The binder, an antibody Fv, covered several strands and adjoining loops of large ribosomal subunit protein bL21 from Bacteria candidate phyla, a surface where small hydrophobic patches lie among charged side chains. All structures and binding outcomes here were computed, not measured.

Target: MSKYAIIETGGKQYRVEEGQPVITERLPDSQAGSKVAFDRVLVIGAEGKTKIGQPYVKGAKVSGTVAAEFKGEKIKVFKYKRKTRQARRRGHRQIYTKTLIQEIRG

Starting design: VH: EVQLVQSGAEVKKPGASVKVSCKASGYTFTSLFIHWVRQAPGQGLEWIGGIFADSGKAIYRRKFQGRVTMTADTSTSTVYMELSSLRSEDTAVYYCARLGKKGIWYWGQGTLVTVSS VL: DVQVTQSPSSLSASVGDRVTITCRSSQSLESDDIVDFLSWYLHKPGKAPQLLIYEASRRASGVPDRFSGSGSGTDFTLTISSLQPEDFATYYCMQDKRMPLTFGQGTKVEIK

Here is the predicted structure of the unmutated complex.
Amino acid sequence: MSKYAIIETGGKQYRVEEGQPVITERLPDSQAGSKVAFDRVLVIGAEGKTKIGQPYVKGAKVSGTVAAEFKGEKIKVFKYKRKTRQARRRGHRQIYTKTLIQEIRG
Amino acid sequence: EVQLVQSGAEVKKPGASVKVSCKASGYTFTSLFIHWVRQAPGQGLEWIGGIFADSGKAIYRRKFQGRVTMTADTSTSTVYMELSSLRSEDTAVYYCARLGKKGIWYWGQGTLVTVSS
Amino acid sequence: DVQVTQSPSSLSASVGDRVTITCRSSQSLESDDIVDFLSWYLHKPGKAPQLLIYEASRRASGVPDRFSGSGSGTDFTLTISSLQPEDFATYYCMQDKRMPLTFGQGTKVEIK
Repeated sequence: MSKYAIIETGGKQYRVEEGQPVITERLPDSQAGSKVAFDRVLVIGAEGKTKIGQPYVKGAKVSGTVAAEFKGEKIKVFKYKRKTRQARRRGHRQIYTKTLIQEIRG
Repeated sequence: EVQLVQSGAEVKKPGASVKVSCKASGYTFTSLFIHWVRQAPGQGLEWIGGIFADSGKAIYRRKFQGRVTMTADTSTSTVYMELSSLRSEDTAVYYCARLGKKGIWYWGQGTLVTVSS
Repeated sequence: DVQVTQSPSSLSASVGDRVTITCRSSQSLESDDIVDFLSWYLHKPGKAPQLLIYEASRRASGVPDRFSGSGSGTDFTLTISSLQPEDFATYYCMQDKRMPLTFGQGTKVEIK
């Protein structure tokens, strides 16, 4: 029913729909309320019609507004102190961006 | 297509608060970011802030931080903007607005708030 | 905050004239070399603002061809190729790349 696209950003692919959020890895220079755009669009689909890019649909763009940045699940990162040989745990949390998709153009 | 309908005009005394409503008639309320903009007499347009309807998260212009609160009620498809500690310079027409497809903005009809002694 | 500054603040013109209004941003409005998030609005007293141009150069649905937008980065222009009687109004640029949204001071276009 809704227009959708497959976009590529940060080396990963995401299915997006107009009026719906998408969660991606952190987008540079983004904060809540900021507008963002994507031009690496692999596929656009709408009611019975599909455009497939080679690799990108020419002239296609997807735009939206950043809703949030948030941290995901912690990942353990080990560091050793040289002379004590103690293991030290460091939490690392991947940062994600939630974006409200407003327009799929193409 | 989608309409934004605001509450009626208000007259307030300095120091009071006002709460303006903006009802979205549409099928995708929870996917909206609703902006609030005002225009004082003889002045330009001024953004106050905005709210994500699904989460209720609001973003306020620093000038209004501490005096403005925005909320959303998904059951009635309505957002609210409340401005406290009113001063005479808060007299303005207050608009809610949202961005639609193909760059089309949908604006509420405006709500005149008059602050006078 | 990203500031946008319009010029001129007002102008007088005749029906049929070409009108040019400029908008300068304190920061680039370009998103990853894809689009510029700069819009142009028309505003008449007692009415809600009307979007004319979005993404610097894209005409909003229903807006006549005489309106065009150009520019990129920090410098933008709205052009009305042949001014009509209904075009006297105040015009605003607005950036929506970053919060807070900011508007230019406005340009009042008056008919001679």

H: and L: mark the binder's heavy and light chains, and unprefixed residues belong to the target. Numbering is sequential along each chain. Every variant was built on the best design so far, the incumbent.

## Variant 1

H:Leu32 to Tyr and L:Tyr54 to Arg replaced residues that grazed Leu100 and Glu103, respectively. Of the two designs, the variant was the better predicted binder and became the incumbent. H:Tyr32 still grazed Leu100, while the framework residue L:Arg54 formed a salt bridge with Glu103, despite lying near Arg105. The pose shifted, adding CDR-H3 contacts with Lys35 and Gln102 that may have helped.

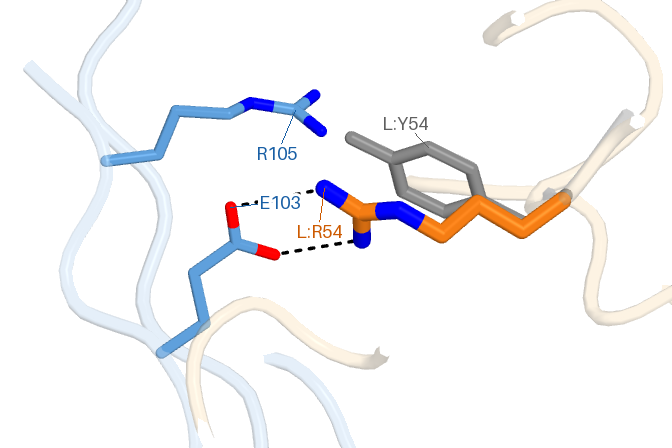
L:Tyr54 to Arg beside Glu103 and Arg105, with the old side chain gray, the new orange and target residues blue. Each close-up shows one of several predicted models, with close polar atoms joined by dashes; some don't hold up in repeat predictions, and the text doesn't count them.

## Variant 2

H:Phe52 to Tyr and L:Val35 to Tyr altered CDR-H2 packing on Val66 and Ala67 and CDR-L1 packing on Lys61. Relative to the incumbent, predicted binding was far worse. No reliable pose emerged, so crowding by the larger side chains was only a possibility.

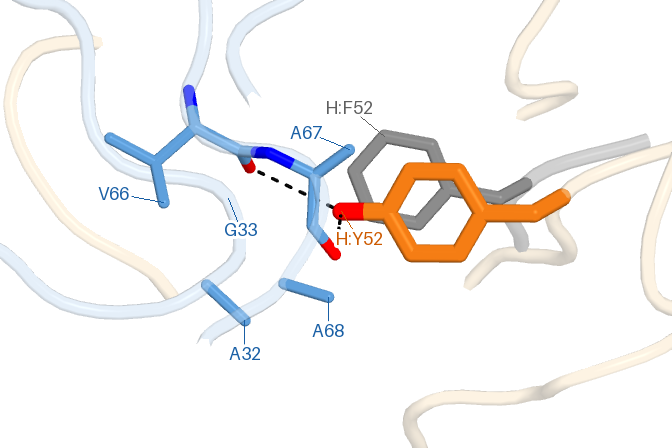
H:Phe52 to Tyr near Val66 and Ala67.

## Variant 3

L:Ser31 to Phe and L:Asp32 to Leu changed CDR-L1, where the serine brushed Val36 and Ala37 and the aspartate had no stable partner. Benchmarked against the incumbent, the variant ranked higher for predicted binding, and both replacements were kept. L:Phe31 packed against Asp29, Val36 and Ala37, and L:Leu32 against Pro28, probably burying more nonpolar surface. L:Lys97 and L:Arg98 traded hydrogen bonds for salt bridges with Asp29.

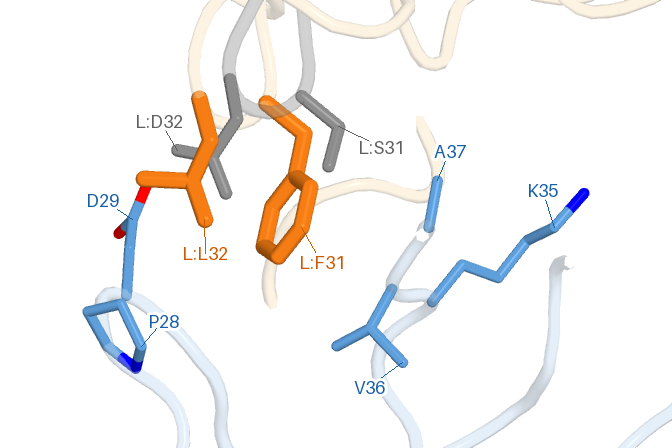
L:Ser31 to Phe and L:Asp32 to Leu near Pro28, Asp29, Val36 and Ala37.

## Variant 4

L:Arg54 to Leu and L:Met99 to Asp replaced the partners of Glu103 and Gly33. Of the two designs, the incumbent was the better predicted binder. L:Leu54 made no lasting contact, and L:Asp99 only skimmed Gln31 and Ala32. Losing either the salt bridge or the methionine's packing could have been responsible.

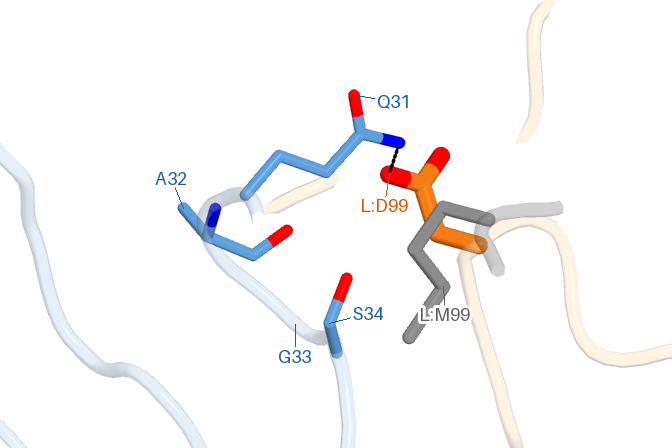
L:Met99 to Asp near Gln31, Ala32 and Gly33.

## Variant 5

L:Ile34 to Trp enlarged a CDR-L1 residue nestled against Ala37, Phe38, Asp39 and Lys61, while L:Lys97 to His replaced a CDR-L3 partner of Asp29. Relative to the incumbent, the variant was predicted to bind far worse. It docked differently, with L:Trp34 on Gly72 and Ile75, suggesting that the original site suited isoleucine better or depended on the lysine's salt bridge.

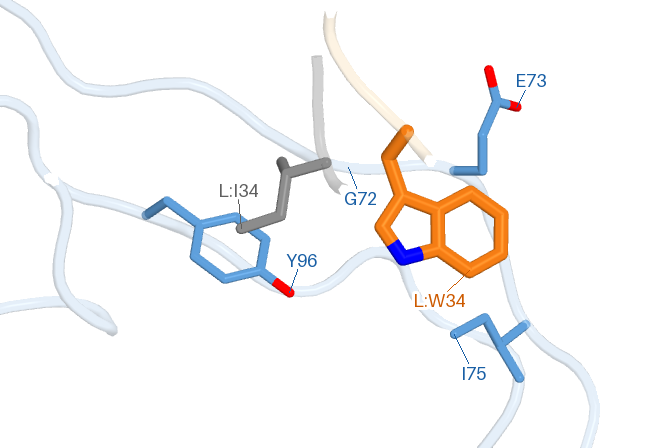
L:Ile34 to Trp near Gly72 and Ile75, with the old binder laid onto the new pose.

## Variant 6

H:Gly100 to Arg changed a CDR-H3 residue grazing Gln102, and L:Ile34 to Leu reshaped the contact around Phe38. Benchmarked against the incumbent, the variant ranked far lower for predicted binding. It could not be placed confidently. Arginine's bulk or leucine's different branching may have spoiled the fit.

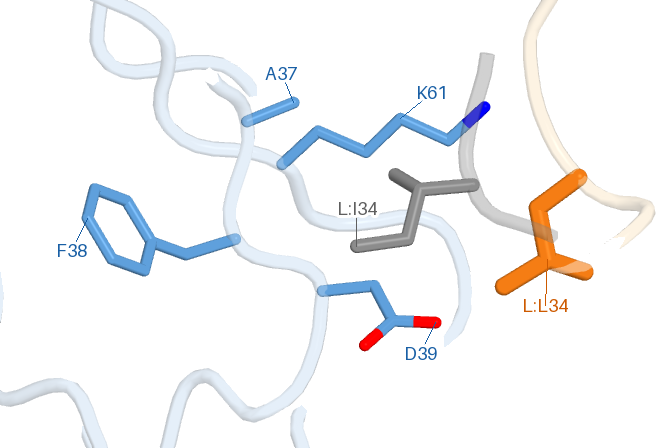
L:Ile34 to Leu near Ala37, Phe38, Asp39 and Lys61, with the variant laid onto the earlier pose.

## Variant 7

L:Phe31 to His and L:Phe37 to Leu replaced CDR-L1 rings that together covered Asp29, Lys35, Val36 and Ala37. Of the two designs, the incumbent was by far the better predicted binder. Both new residues met Ile23 in a different pose, so one or both phenylalanines probably anchored the original one.

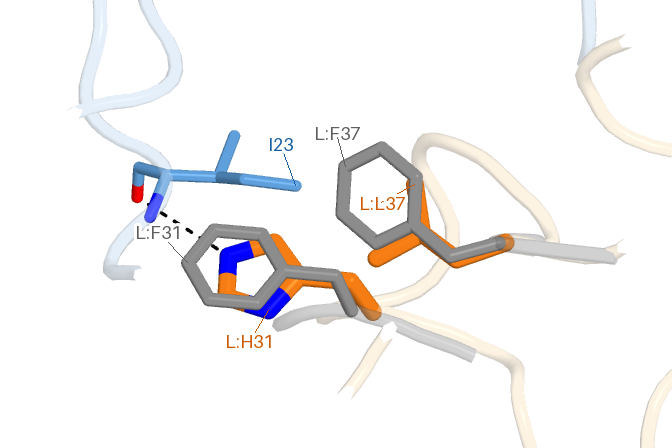
L:Phe31 to His and L:Phe37 to Leu near Ile23, with the old binder laid onto the new pose.

## Variant 8

H:Phe33 to Val shrank a CDR-H1 residue with no stable contact, and L:Arg54 to Tyr returned the partner of Glu103 to its starting identity. Relative to the incumbent, predicted binding was far better, and both replacements were carried forward.

H:Val33 lightly touched Thr65, and L:Tyr54 brushed Arg105. H:Ser31 gained packing and a hydrogen bond to the backbone of Gly19, while H:Tyr32 took over contact with Gln102 from CDR-H3. The smaller valine may have let CDR-H1 settle closer, and tyrosine removed a positive charge beside Arg105, but neither effect was isolated.

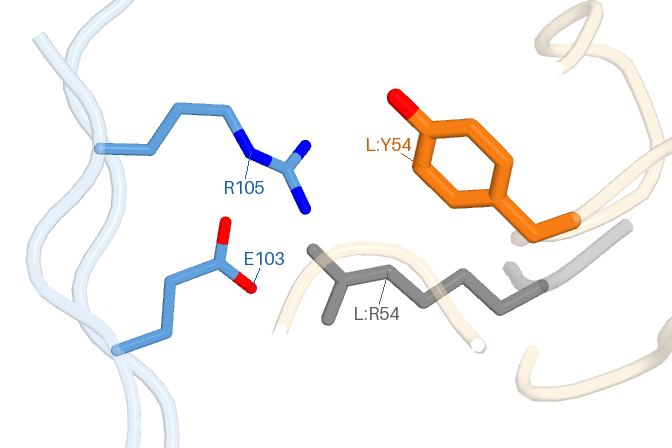
L:Arg54 to Tyr beside Glu103 and Arg105.

## Variant 9

H:Phe52 to Val removed a ring spanning Thr65, Val66, Ala67 and Leu100, and L:Arg98 to Asn replaced a residue bonded to Asp29 and Ser34. Benchmarked against the incumbent, the variant ranked lower for predicted binding. H:Val52 reached only Ala67, and L:Asn98 kept only the Ser34 hydrogen bond. Reduced packing, the missing salt bridge or both were the likely cost.

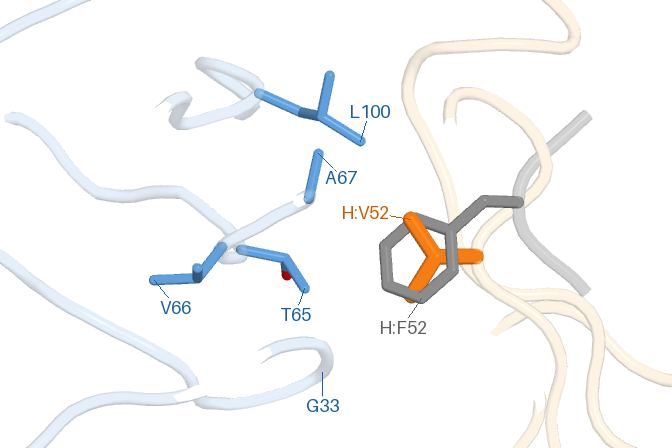
H:Phe52 to Val near Thr65, Val66, Ala67 and Leu100.

## Variant 10

H:Lys102 to Gly changed a CDR-H3 residue whose backbone hydrogen-bonded to Glu103, and L:Arg58 to Lys changed a CDR-L2 residue near Lys61 and Arg105. Of the two designs, the incumbent was predicted to bind far better. H:Gly102 lost contact, while L:Lys58 remained beside the same positive charges. Glycine may have loosened its loop.

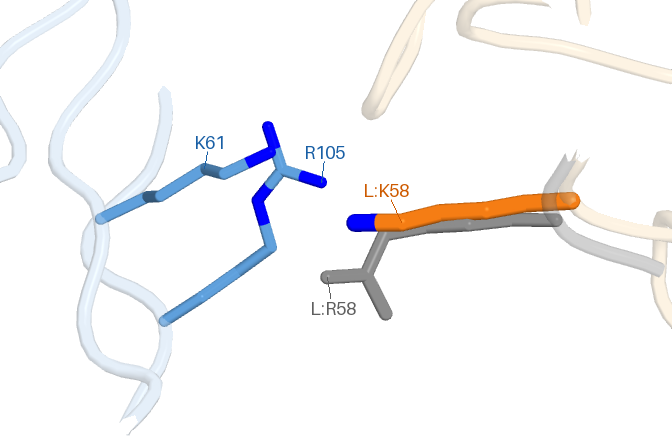
L:Arg58 to Lys beside Lys61 and Arg105.

## Variant 11

L:Ile34 to Glu and L:Phe37 to Lys replaced residues lying along Lys35 through Asp39 and against Lys61. Relative to the incumbent, the variant was expected to bind far worse. No dependable pose was found, plausibly because charged groups are costly to bury where hydrophobic ones had packed.

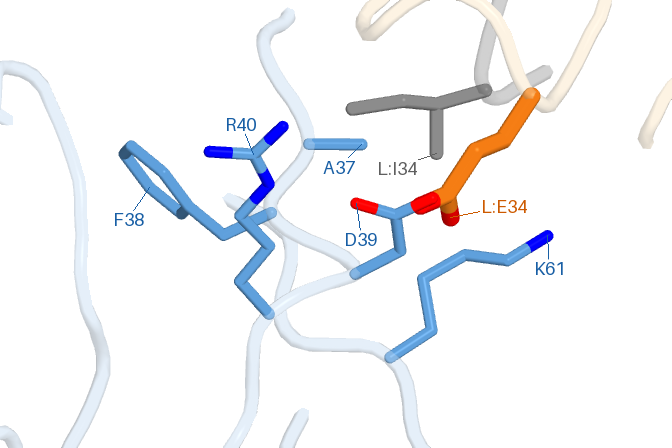
L:Ile34 to Glu near Phe38, Asp39 and Lys61, with the variant laid onto the earlier pose.

## Variant 12

H:Lys102 to Gly, at the backbone contact with Glu103, accompanied L:Val35 to Ile, where valine grazed Ala37 and Lys61. Benchmarked against the incumbent, the variant ranked lower for predicted binding. Glycine kept the hydrogen bond this time and L:Ile35 packed against both neighbors, but L:Glu55 lost its salt bridge with Lys61. That loss or a more flexible CDR-H3 may have outweighed the added packing.

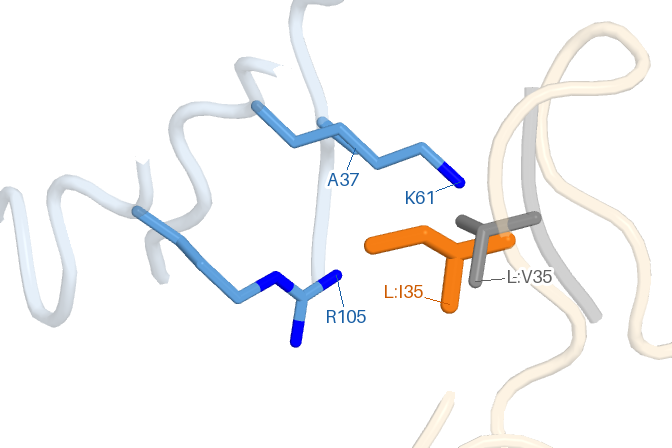
L:Val35 to Ile near Ala37 and Lys61.

## Variant 13

H:Asp54 to Trp replaced the CDR-H2 salt-bridge partner of Lys98, and L:Ile34 to Lys changed the contact around Phe38. Of the two designs, the incumbent was much the better predicted binder. H:Trp54 lay on Ala67 and Leu100, while H:Phe52 lost most of its packing, suggesting competition between the rings. L:Lys34 retained only Asp39 and was probably repelled by nearby Arg40.

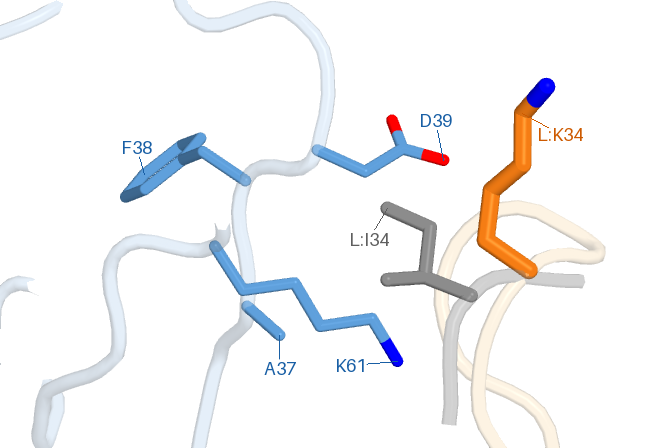
L:Ile34 to Lys near Ala37, Phe38, Asp39 and Lys61.

## Variant 14

H:Lys101 to Asn replaced a CDR-H3 residue paired with Glu18 and resting on Glu103, while L:Arg58 to Glu reversed the charge near Lys61 and Arg105. Relative to the incumbent, predicted binding was worse. H:Asn101 only brushed Gln102 and Glu103, and L:Glu58 found no partner, so the lost salt bridge apparently went uncompensated.

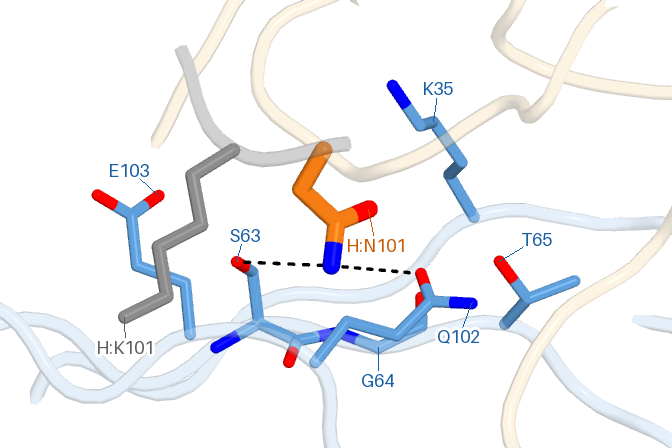
H:Lys101 to Asn near Gln102 and Glu103, with the old binder laid onto the new pose.

## Variant 15

L:Ile34 to Val shortened the side chain beside Phe38, and L:Lys97 to Leu replaced a residue bonded to Asp29 and the Lys35 backbone. Benchmarked against the incumbent, the variant ranked far lower for predicted binding. The binder moved, putting L:Val34 on Gly72 and Tyr96 and L:Leu97 near Pro21. Poorer filling or the lost charge may have destabilized the original pose.

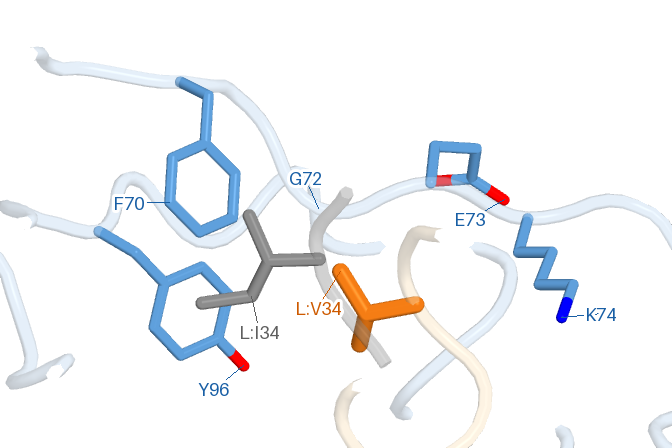
L:Ile34 to Val near Gly72 and Tyr96, with the old binder laid onto the new pose.

## Variant 16

H:Leu99 to Asp and L:Leu32 to Arg replaced leucines that grazed Lys35 and rested on Pro28, respectively. Of the two designs, neither was the clearly better predicted binder, so the incumbent stayed. H:Asp99 formed a salt bridge with Lys35, but L:Arg32 barely reached Pro28, and H:Asp54 lost its bridge to Lys98. Gains and losses seemed to cancel.

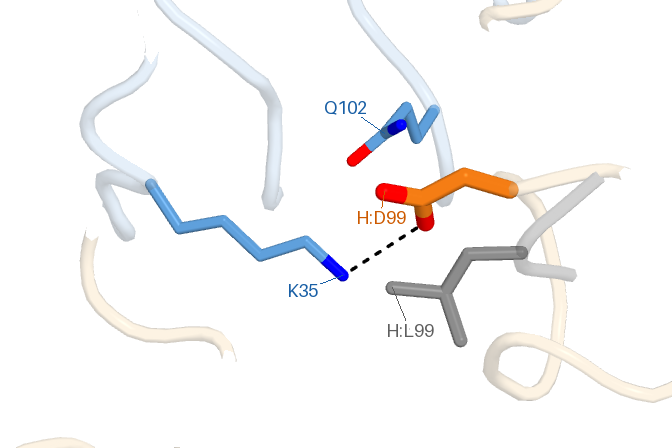
H:Leu99 to Asp near Lys35 and Gln102.

## Variant 17

L:Ile34 to Val, beside Phe38, came with L:Asp96 to Trp, which replaced the CDR-L3 salt-bridge partner of Lys35. Relative to the incumbent, the variant was predicted to bind far worse. In a different pose, L:Val34 met Gly72 and Tyr96, and L:Trp96 met Phe70 and Lys98. Tryptophan could not supply the negative charge, though the valine may also have contributed.

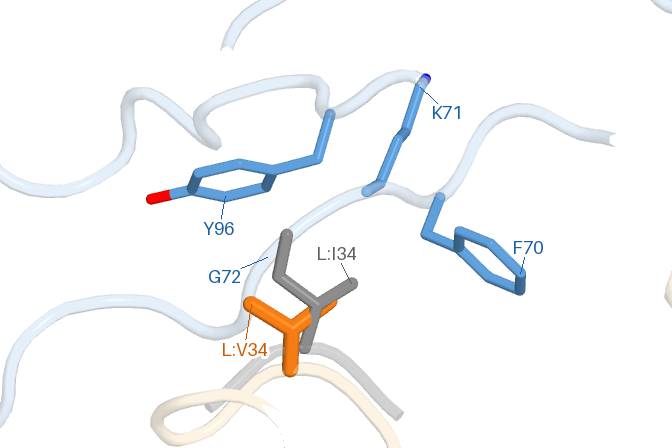
L:Ile34 to Val near Phe70, Gly72 and Tyr96, with the old binder laid onto the new pose.

## What the target favored

Variant 8 was the best overall, with far better predicted binding than the start. Its net replacements were H:Leu32 to Tyr, H:Phe33 to Val, L:Ser31 to Phe and L:Asp32 to Leu.

Final design: VH: EVQLVQSGAEVKKPGASVKVSCKASGYTFTSYVIHWVRQAPGQGLEWIGGIFADSGKAIYRRKFQGRVTMTADTSTSTVYMELSSLRSEDTAVYYCARLGKKGIWYWGQGTLVTVSS VL: DVQVTQSPSSLSASVGDRVTITCRSSQSLEFLDIVDFLSWYLHKPGKAPQLLIYEASRRASGVPDRFSGSGSGTDFTLTISSLQPEDFATYYCMQDKRMPLTFGQGTKVEIK

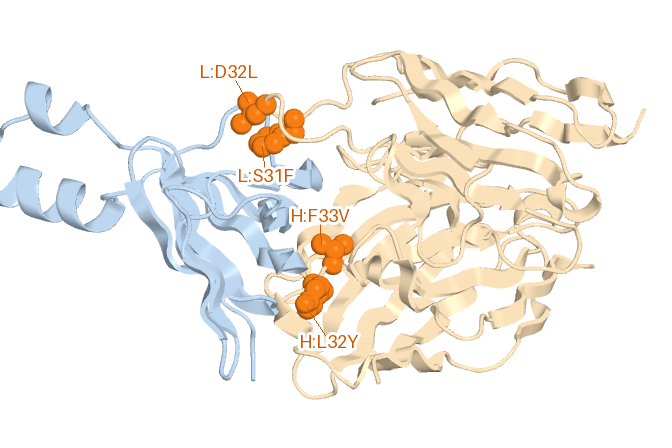
The final complex, with the target pale blue, the binder pale orange and side chains differing from the start as orange spheres.

Because replacements came in pairs, preferences at single positions remained inferences. The predictions favored hydrophobic CDR-L1 side chains over Pro28 and Lys35 through Asp39, namely L:Phe31, L:Leu32, L:Ile34 and L:Phe37. On the heavy chain, they favored the H:Phe52 ring across Thr65 through Ala67, and aromatic H:Tyr32 beside small H:Val33. Complementary charges surrounded this packing: H:Asp54 with Lys98, H:Lys101 with Glu18, L:Glu55 with Lys61 and Arg105, L:Asp96 with Lys35, and L:Lys97 and L:Arg98 with Asp29.

The predictions argued against glycine at H:102, against replacing the interface phenylalanines, and against giving up salt bridges without gaining other contacts. Most consistently, they disfavored changing L:Ile34: every variant that did so, even to leucine or valine, ranked far lower.